The starting design is a 75-residue minibinder with strands and a helix, and the predictions find no settled way for it to sit on its target, a DUF4440 domain-containing protein.

Target sequence: MTGKDAMDLVDAERHLHAAQRCGDLDALDALLHPRVVGAGPDGALFTKADDLDTYRSGSLRILRLEEEAVTVRDEGKTGVTDLIATVEAIHDGTETVARLRYTRLWVHQDSRWRVIAATYAPR

Starting design: MRKKRFYFLNFQFRGGGQTIYIDISDLGFDDDDLSNIRIFLRIMPQGNRNFTVHVYKYYDDDDEEEEEEEEVEVQ

Co-folded model of the target and the binder:
Amino acid sequence: MTGKDAMDLVDAERHLHAAQRCGDLDALDALLHPRVVGAGPDGALFTKADDLDTYRSGSLRILRLEEEAVTVRDEGKTGVTDLIATVEAIHDGTETVARLRYTRLWVHQDSRWRVIAATYAPR
Amino acid sequence: MRKKRFYFLNFQFRGGGQTIYIDISDLGFDDDDLSNIRIFLRIMPQGNRNFTVHVYKYYDDDDEEEEEEEEVEVQ
């Protein structure tokens, strides 16, 4: 295993969550692979465009996101993150609070980490 | 290594749901990188059982094209 590059996977996870909290579309665009696929608790699949549209439209606004039990596995070209987070959000005008488990597959290319697959579910 | 490896992720809803293929061939993965994909598949939340992820790889030689498809299925 060569040493870590300039931005390690822990930092990439932190950056992703900050972008989600702020609705930072440019940061989200940089952290999500163009071909990313995610799955929510109901099993519905969503693409990068779907995900960005929820922030762009304002239909999803994250008020608070607190991480716990973070596990990171960095293998150089790929990585896996697995964590529990308490998320307070407004979705389509309805405020919710949920404890969620996020599991992400990351790929590292061109000196950057990007999510290529993701799931989340109630914990 | 003189051959490229290609990997695809395939998301399928349980019960005959949607199947989506993710082409990751341009990411330069090798056999060791596949282990992280398998770890991801093993640790995915069990409460989200509406999809199955399949991983495919095959070989391609830039100087002489040669394709072999290998299917690795994990639930």

All structures and binding outcomes here are computed, and none is measured. Each design adds its swaps to the incumbent, the best design so far, and is judged against it.

## Design 1: N36M and N50G

With N36M and N50G, predicted affinity goes sharply up, and this design becomes the incumbent. The binder now has a defined pose, with Met36 on its helix lying against target Arg73, Asp74, Glu75, Thr78, Gly79 and Val80. A long, flexible, nonpolar side chain plausibly covers this patch better than asparagine. Gly50, in the binder's third strand, makes no lasting contact, though its share of the gain cannot be separated out.

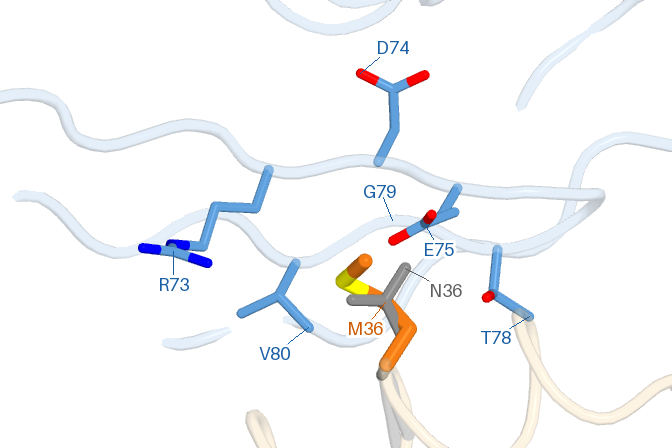
N36M with target Arg73, Glu75, Thr78 and Val80, showing the old side chain in gray, the new in orange and the target residues in blue. The close-ups each come from a single predicted structure, whose polar contacts are dashed; the description keeps to bonds found in a majority of the models.

## Design 2: F11L and F29L

Evaluated together, F11L and F29L help predicted binding, and both carry forward. In the binder's first strand, Leu11 gives up the packing Phe11 had on target Val37, Leu45 and Ala117, while binder Phe13 takes over Val37 and Ala117. Binder loop position 29 moves from target Thr78 and Val107 to Lys77. The smaller side chains may let their neighbours settle more comfortably.

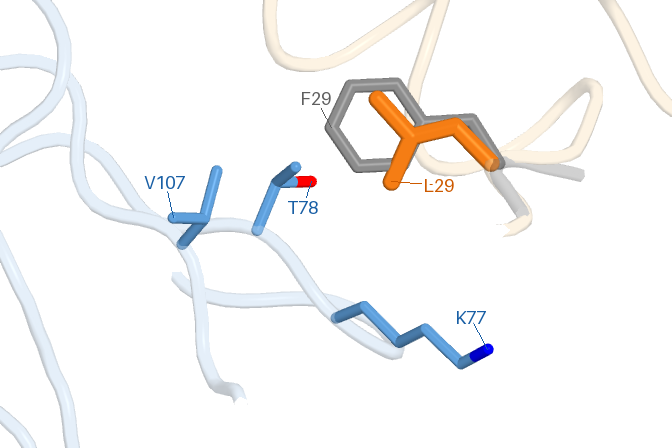
F29L with target Lys77, Thr78 and Val107.

## Design 3: D32E and F40H

The binder bearing D32E and F40H is predicted to stick far worse than the incumbent, which stays. On the helix, Glu32 leaves the like-charged target Glu75, a change that should be harmless. Binder Phe40 rests on target Thr103, Arg104, Leu105 and Ala117, whereas His40, in a shifted pose, meets Arg73 and Val80 and hydrogen bonds to Glu75. The polar ring probably suits the original, largely nonpolar site poorly.

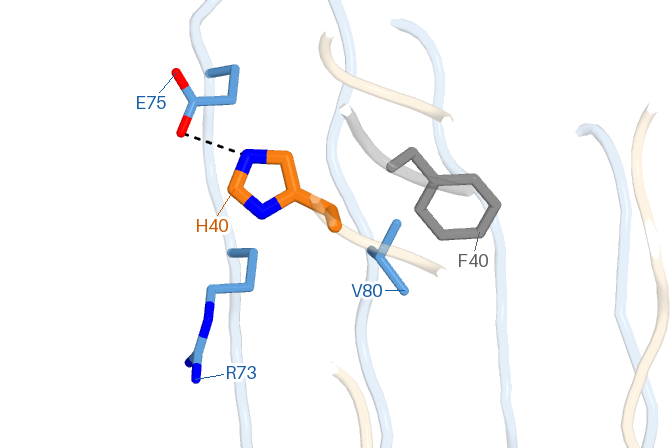
F40H with target Arg73, Glu75 and Val80, the old binder laid onto the new pose.

## Design 4: D26K and L27H

D26K and L27H are expected to weaken binding greatly and are dropped. In the incumbent's loop, Asp26 forms a salt bridge with target Arg35, and Leu27 lies against target Val107 and Gln109. Lysine would face a like charge and histidine would make a nonpolar contact more polar, but the variant has no reliable pose to confirm either effect.

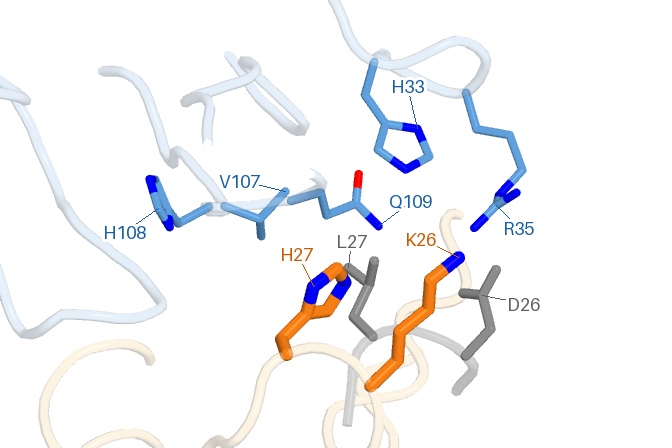
L27H and D26K with target His33, Arg35, Val107 and Gln109.

## Design 5: M36N and F40Y

For M36N and F40Y, predicted affinity is far down, so the incumbent stands. Binder Asn36 retains only Glu75 from methionine's broad target patch. The pose shifts, and binder Tyr40 sits on target Arg73 and Val80, away from the Leu105 site. Both helix positions become more polar, and either could be responsible.

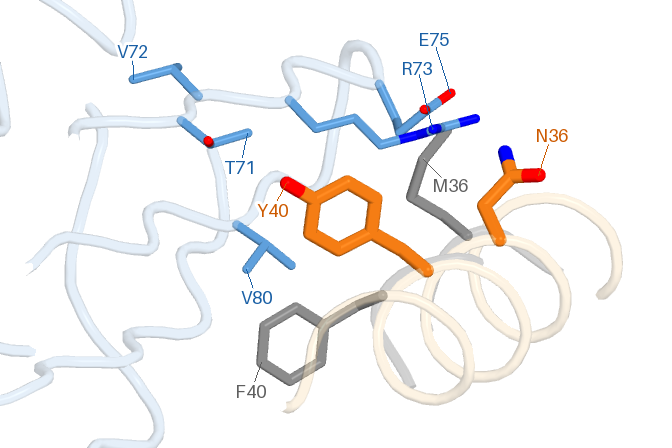
F40Y and M36N with target Arg73, Glu75 and Val80, the old binder laid onto the new pose.

## Design 6: I20F and F40Y

When modelled, I20F with F40Y hurts binding badly, and neither is kept. In the binder's second strand, Phe20 touches target Val37 and Leu45 just as isoleucine does. Binder Tyr40 again leaves phenylalanine's site as the pose moves, this time hydrogen bonding to target Glu75. The repetition suggests that the site has trouble accommodating the added hydroxyl.

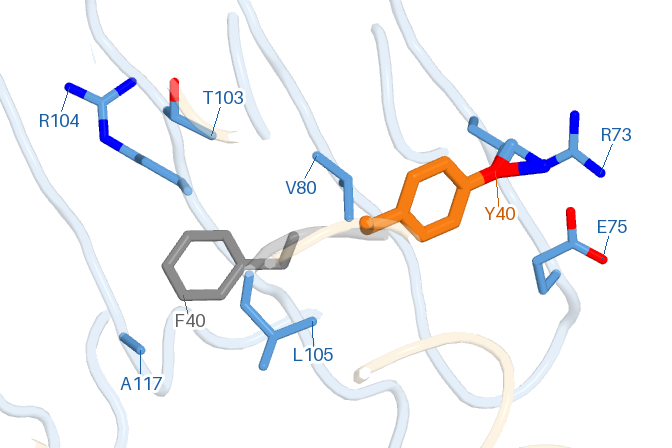
F40Y with target Arg73, Glu75, Val80, Thr103, Leu105 and Ala117.

## Design 7: M36N and M44L

A binder carrying M36N and M44L is computed to hold far less well than the incumbent and is set aside. Binder Asn36 only grazes target Glu75 and Thr78, binder loop position 44 trades target Thr119 for Thr103, and the pose changes. Losing methionine's packing is the likelier cause, since M36N also accompanies the drop in design 5.

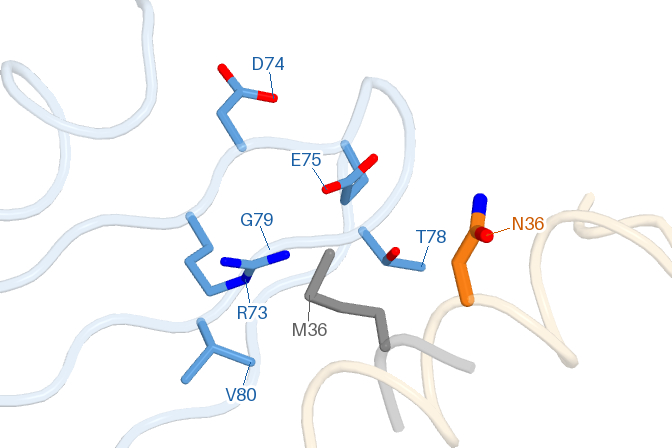
M36N with target Arg73, Asp74, Glu75, Thr78, Gly79 and Val80.

## Design 8: I24D and F40L

I24D and F40L are expected to weaken binding severely, leaving the incumbent in place. No dependable pose emerges. The first swap puts a charge where the binder's loop meets nonpolar target Ile116. The second keeps helix position 40 hydrophobic but removes its broad ring, so either could cost packing.

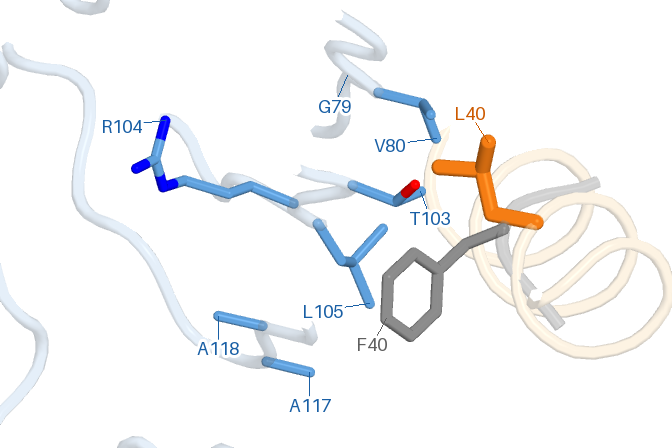
F40L with target Val80, Thr103, Leu105 and Ala117, the variant laid onto the earlier design's pose.

## Design 9: L27E and R49F

With L27E and R49F, predicted affinity is down, and the pair is discarded. Binder Glu27 loses leucine's packing on target Val107 and Gln109 and its backbone hydrogen bond to Lys77. In the binder's third strand, Arg49 hydrogen bonds to the target backbone at Ala39, Gly40 and Tyr120. Phenylalanine cannot, and rests instead on target Ala39, Gly43 and Thr119. This new packing apparently fails to offset the combined losses.

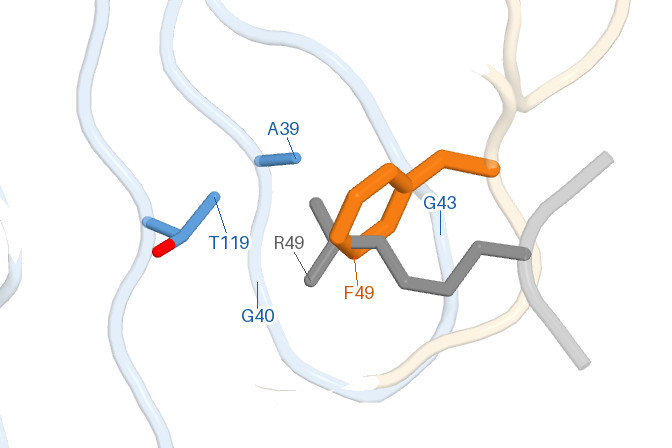
R49F with target Ala39, Gly40, Gly43 and Thr119, the old binder laid onto the new pose.

## Design 10: Q18E and F40V

Evaluation of Q18E with F40V shows great harm to predicted binding, so neither carries forward. The variant has no trustworthy pose. In the binder's second strand, Glu18 would bring a charge beside target Leu45, while Val40 on its helix is probably too short to cover phenylalanine's site.

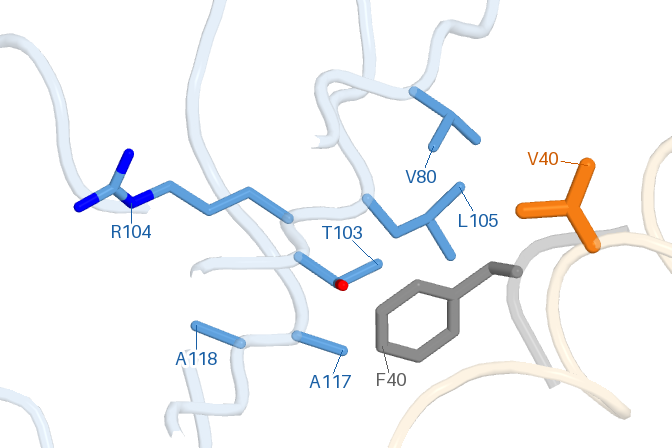
F40V with target Val80, Thr103, Arg104, Leu105 and Ala117.

## Design 11: F13Q and D23Q

The binder bearing F13Q and D23Q is predicted to stick worse than the incumbent and is dropped. Binder Phe13 covers target Val37, Leu45 and Ala117, but Gln13 merely brushes Gly43 and Ala44. In the binder's second strand, position 23 loses its backbone hydrogen bond to target Arg35. Both the lost nonpolar cover and the lost bond may contribute.

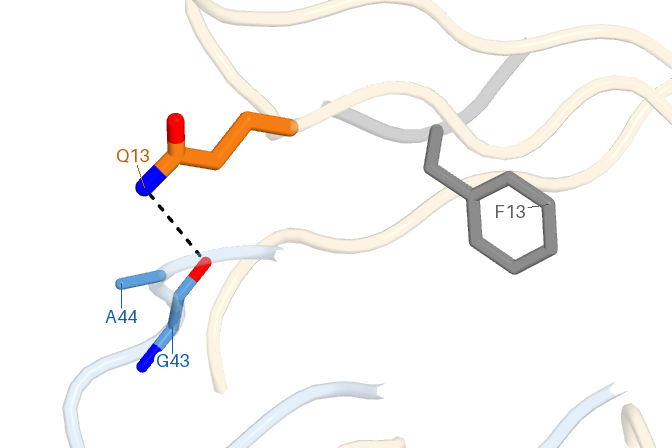
F13Q with target Gly43 and Ala44, the old binder laid onto the new pose.

## Design 12: Q18S and D23I

Q18S and D23I are expected to weaken binding by a wide margin, and the incumbent remains. Binder Ser18 scarcely reaches target Leu45, while binder Ile23 keeps the backbone bond to target Arg35. Elsewhere, binder Asp26 loses its salt bridge and binder Asp33 its hold on target Lys77. These indirect losses may matter, as the local changes hardly explain so large a drop.

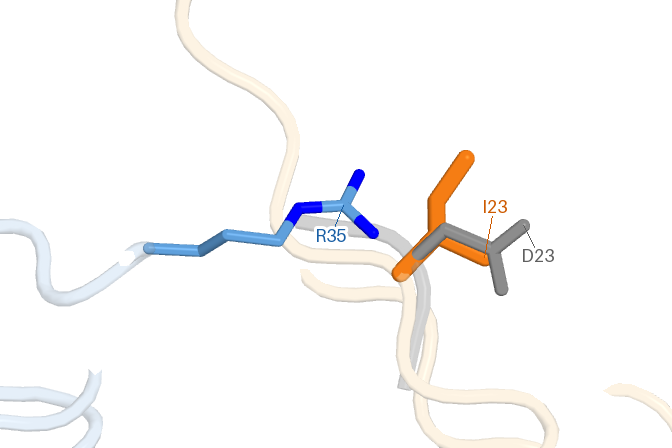
D23I with target Arg35.

## Design 13: D33Y and M36T

For D33Y and M36T, predicted affinity is steeply down, and both helix swaps are rejected. Binder Asp33 hydrogen bonds to the backbone of target Lys77 and Thr78, whereas Tyr33 offers only packing, on Thr78 and Val107. Binder Thr36 gains a hydrogen bond to target Thr78 but no longer reaches Arg73, Asp74 or Val80. The helix seems to lose both polar anchoring and reach.

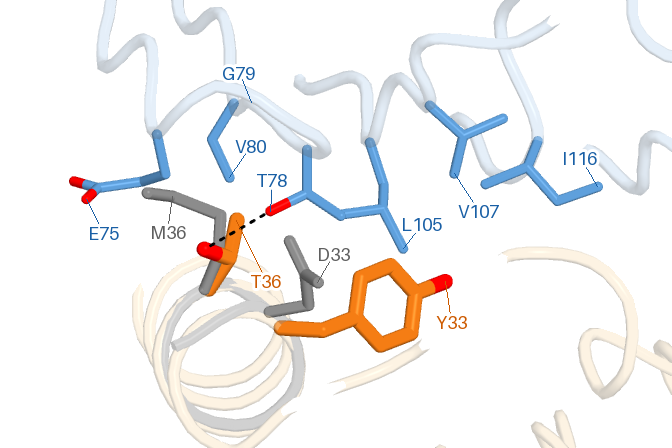
M36T and D33Y with target Glu75, Thr78, Gly79, Val80 and Val107.

## Design 14: I22T and R49Y

When modelled, I22T with R49Y helps binding, giving a new incumbent. In the binder's second strand, Thr22 gives up target Val37, keeps Ile116 and adds a hydrogen bond to the Arg35 backbone, which isoleucine's side chain cannot make. Binder Tyr49 replaces arginine's hydrogen bonds with packing on target Ala39, Gly43 and Thr119. Phenylalanine makes the same contacts in design 9, so the different outcome may reflect the partner swaps or tyrosine's hydroxyl.

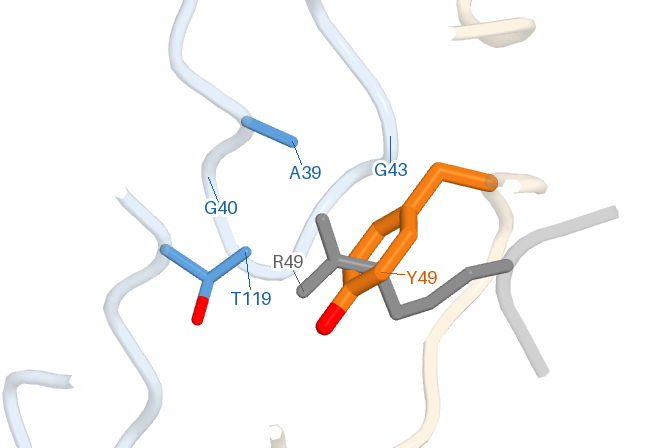
R49Y with target Ala39, Gly40, Gly43 and Thr119, the old binder laid onto the new pose.

## Design 15: D23N and N48Q

A binder carrying D23N and N48Q is predicted to hold better than the incumbent and replaces it. Binder Asn23 sheds a charge and retains the backbone bond to target Arg35. Binder loop residue Asn48 only skims target Asp42 and Gly43, whereas Gln48 lies against Asp42 and makes a backbone-to-backbone hydrogen bond with Pro41. The longer side chain may help seat the loop, though neither swap is tested alone.

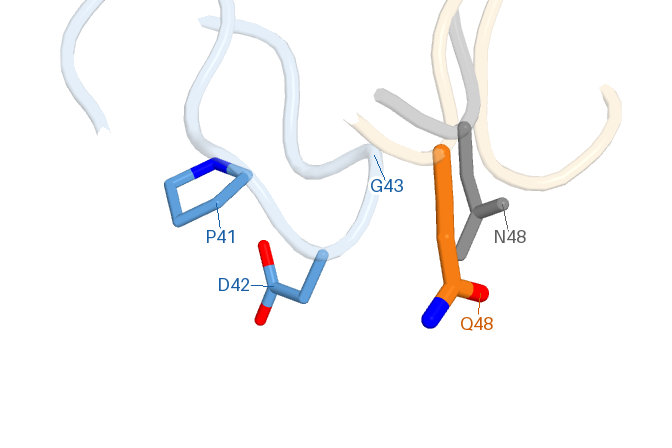
N48Q with target Pro41, Asp42 and Gly43.

## Design 16: F13I and Q18L

F13I and Q18L are expected to weaken binding greatly and are not kept. Binder Ile13 retains target Val37 and Ala39 but exchanges Gly38 for Leu45. Binder Leu18 also presses on target Leu45, which the incumbent's glutamine now hardly touches. A flat ring may fit better over the target's glycine, but the contacts do not account for the size of the loss.

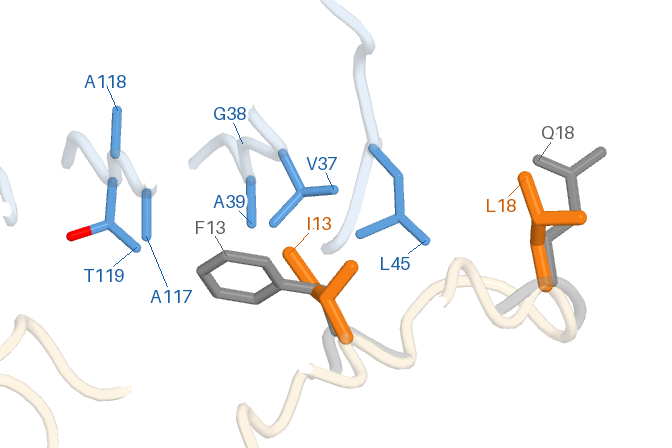
F13I and Q18L with target Val37, Gly38, Ala39 and Leu45.

## The resulting binder

Design 15 is the best overall, with a confidently modelled interface and far better predicted binding than the start. It carries N36M, N50G, F11L, F29L, I22T, R49Y, D23N and N48Q.

Final sequence: MRKKRFYFLNLQFRGGGQTIYTNISDLGLDDDDLSMIRIFLRIMPQGQYGFTVHVYKYYDDDDEEEEEEEEVEVQ

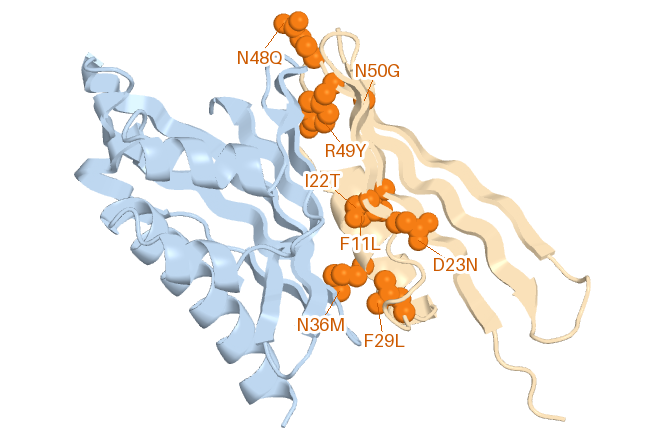
The whole final complex, with the target in pale blue, the binder in pale orange and side chains that differ from the start as orange spheres.

## What the target wants

Because the swaps come in pairs, preferences at single positions are inferences. On the binder's helix, the predictions favor a long nonpolar Met36 across target Arg73 to Glu75 and Thr78 to Val80, and Phe40 on target Thr103 to Leu105 and Ala117. Binder Asp33 supports them by hydrogen bonding to target Lys77 and Thr78.

On the binder's strands, they favor aromatic Phe13 and nonpolar Ile20 around target Val37, Thr22 and Asn23 bonded to target Arg35, and Tyr49, which in the final model both touches and hydrogen bonds to target Thr119. In its loops, they favor acidic Asp26 opposite target Arg35, nonpolar Ile24 and Leu27 against target Ile116 and Val107 respectively, and Gln48 beside target Pro41 and Asp42.

The predictions argue most consistently against replacing binder Phe40, even with another ring, or putting a short polar residue in place of Met36. They also discourage removing the binder's ring at 13, reversing its charge at 26, or making 24 or 27 polar. Binder Gln18 deserves caution too, since every design that changes it is predicted to fare far worse despite its modest contact.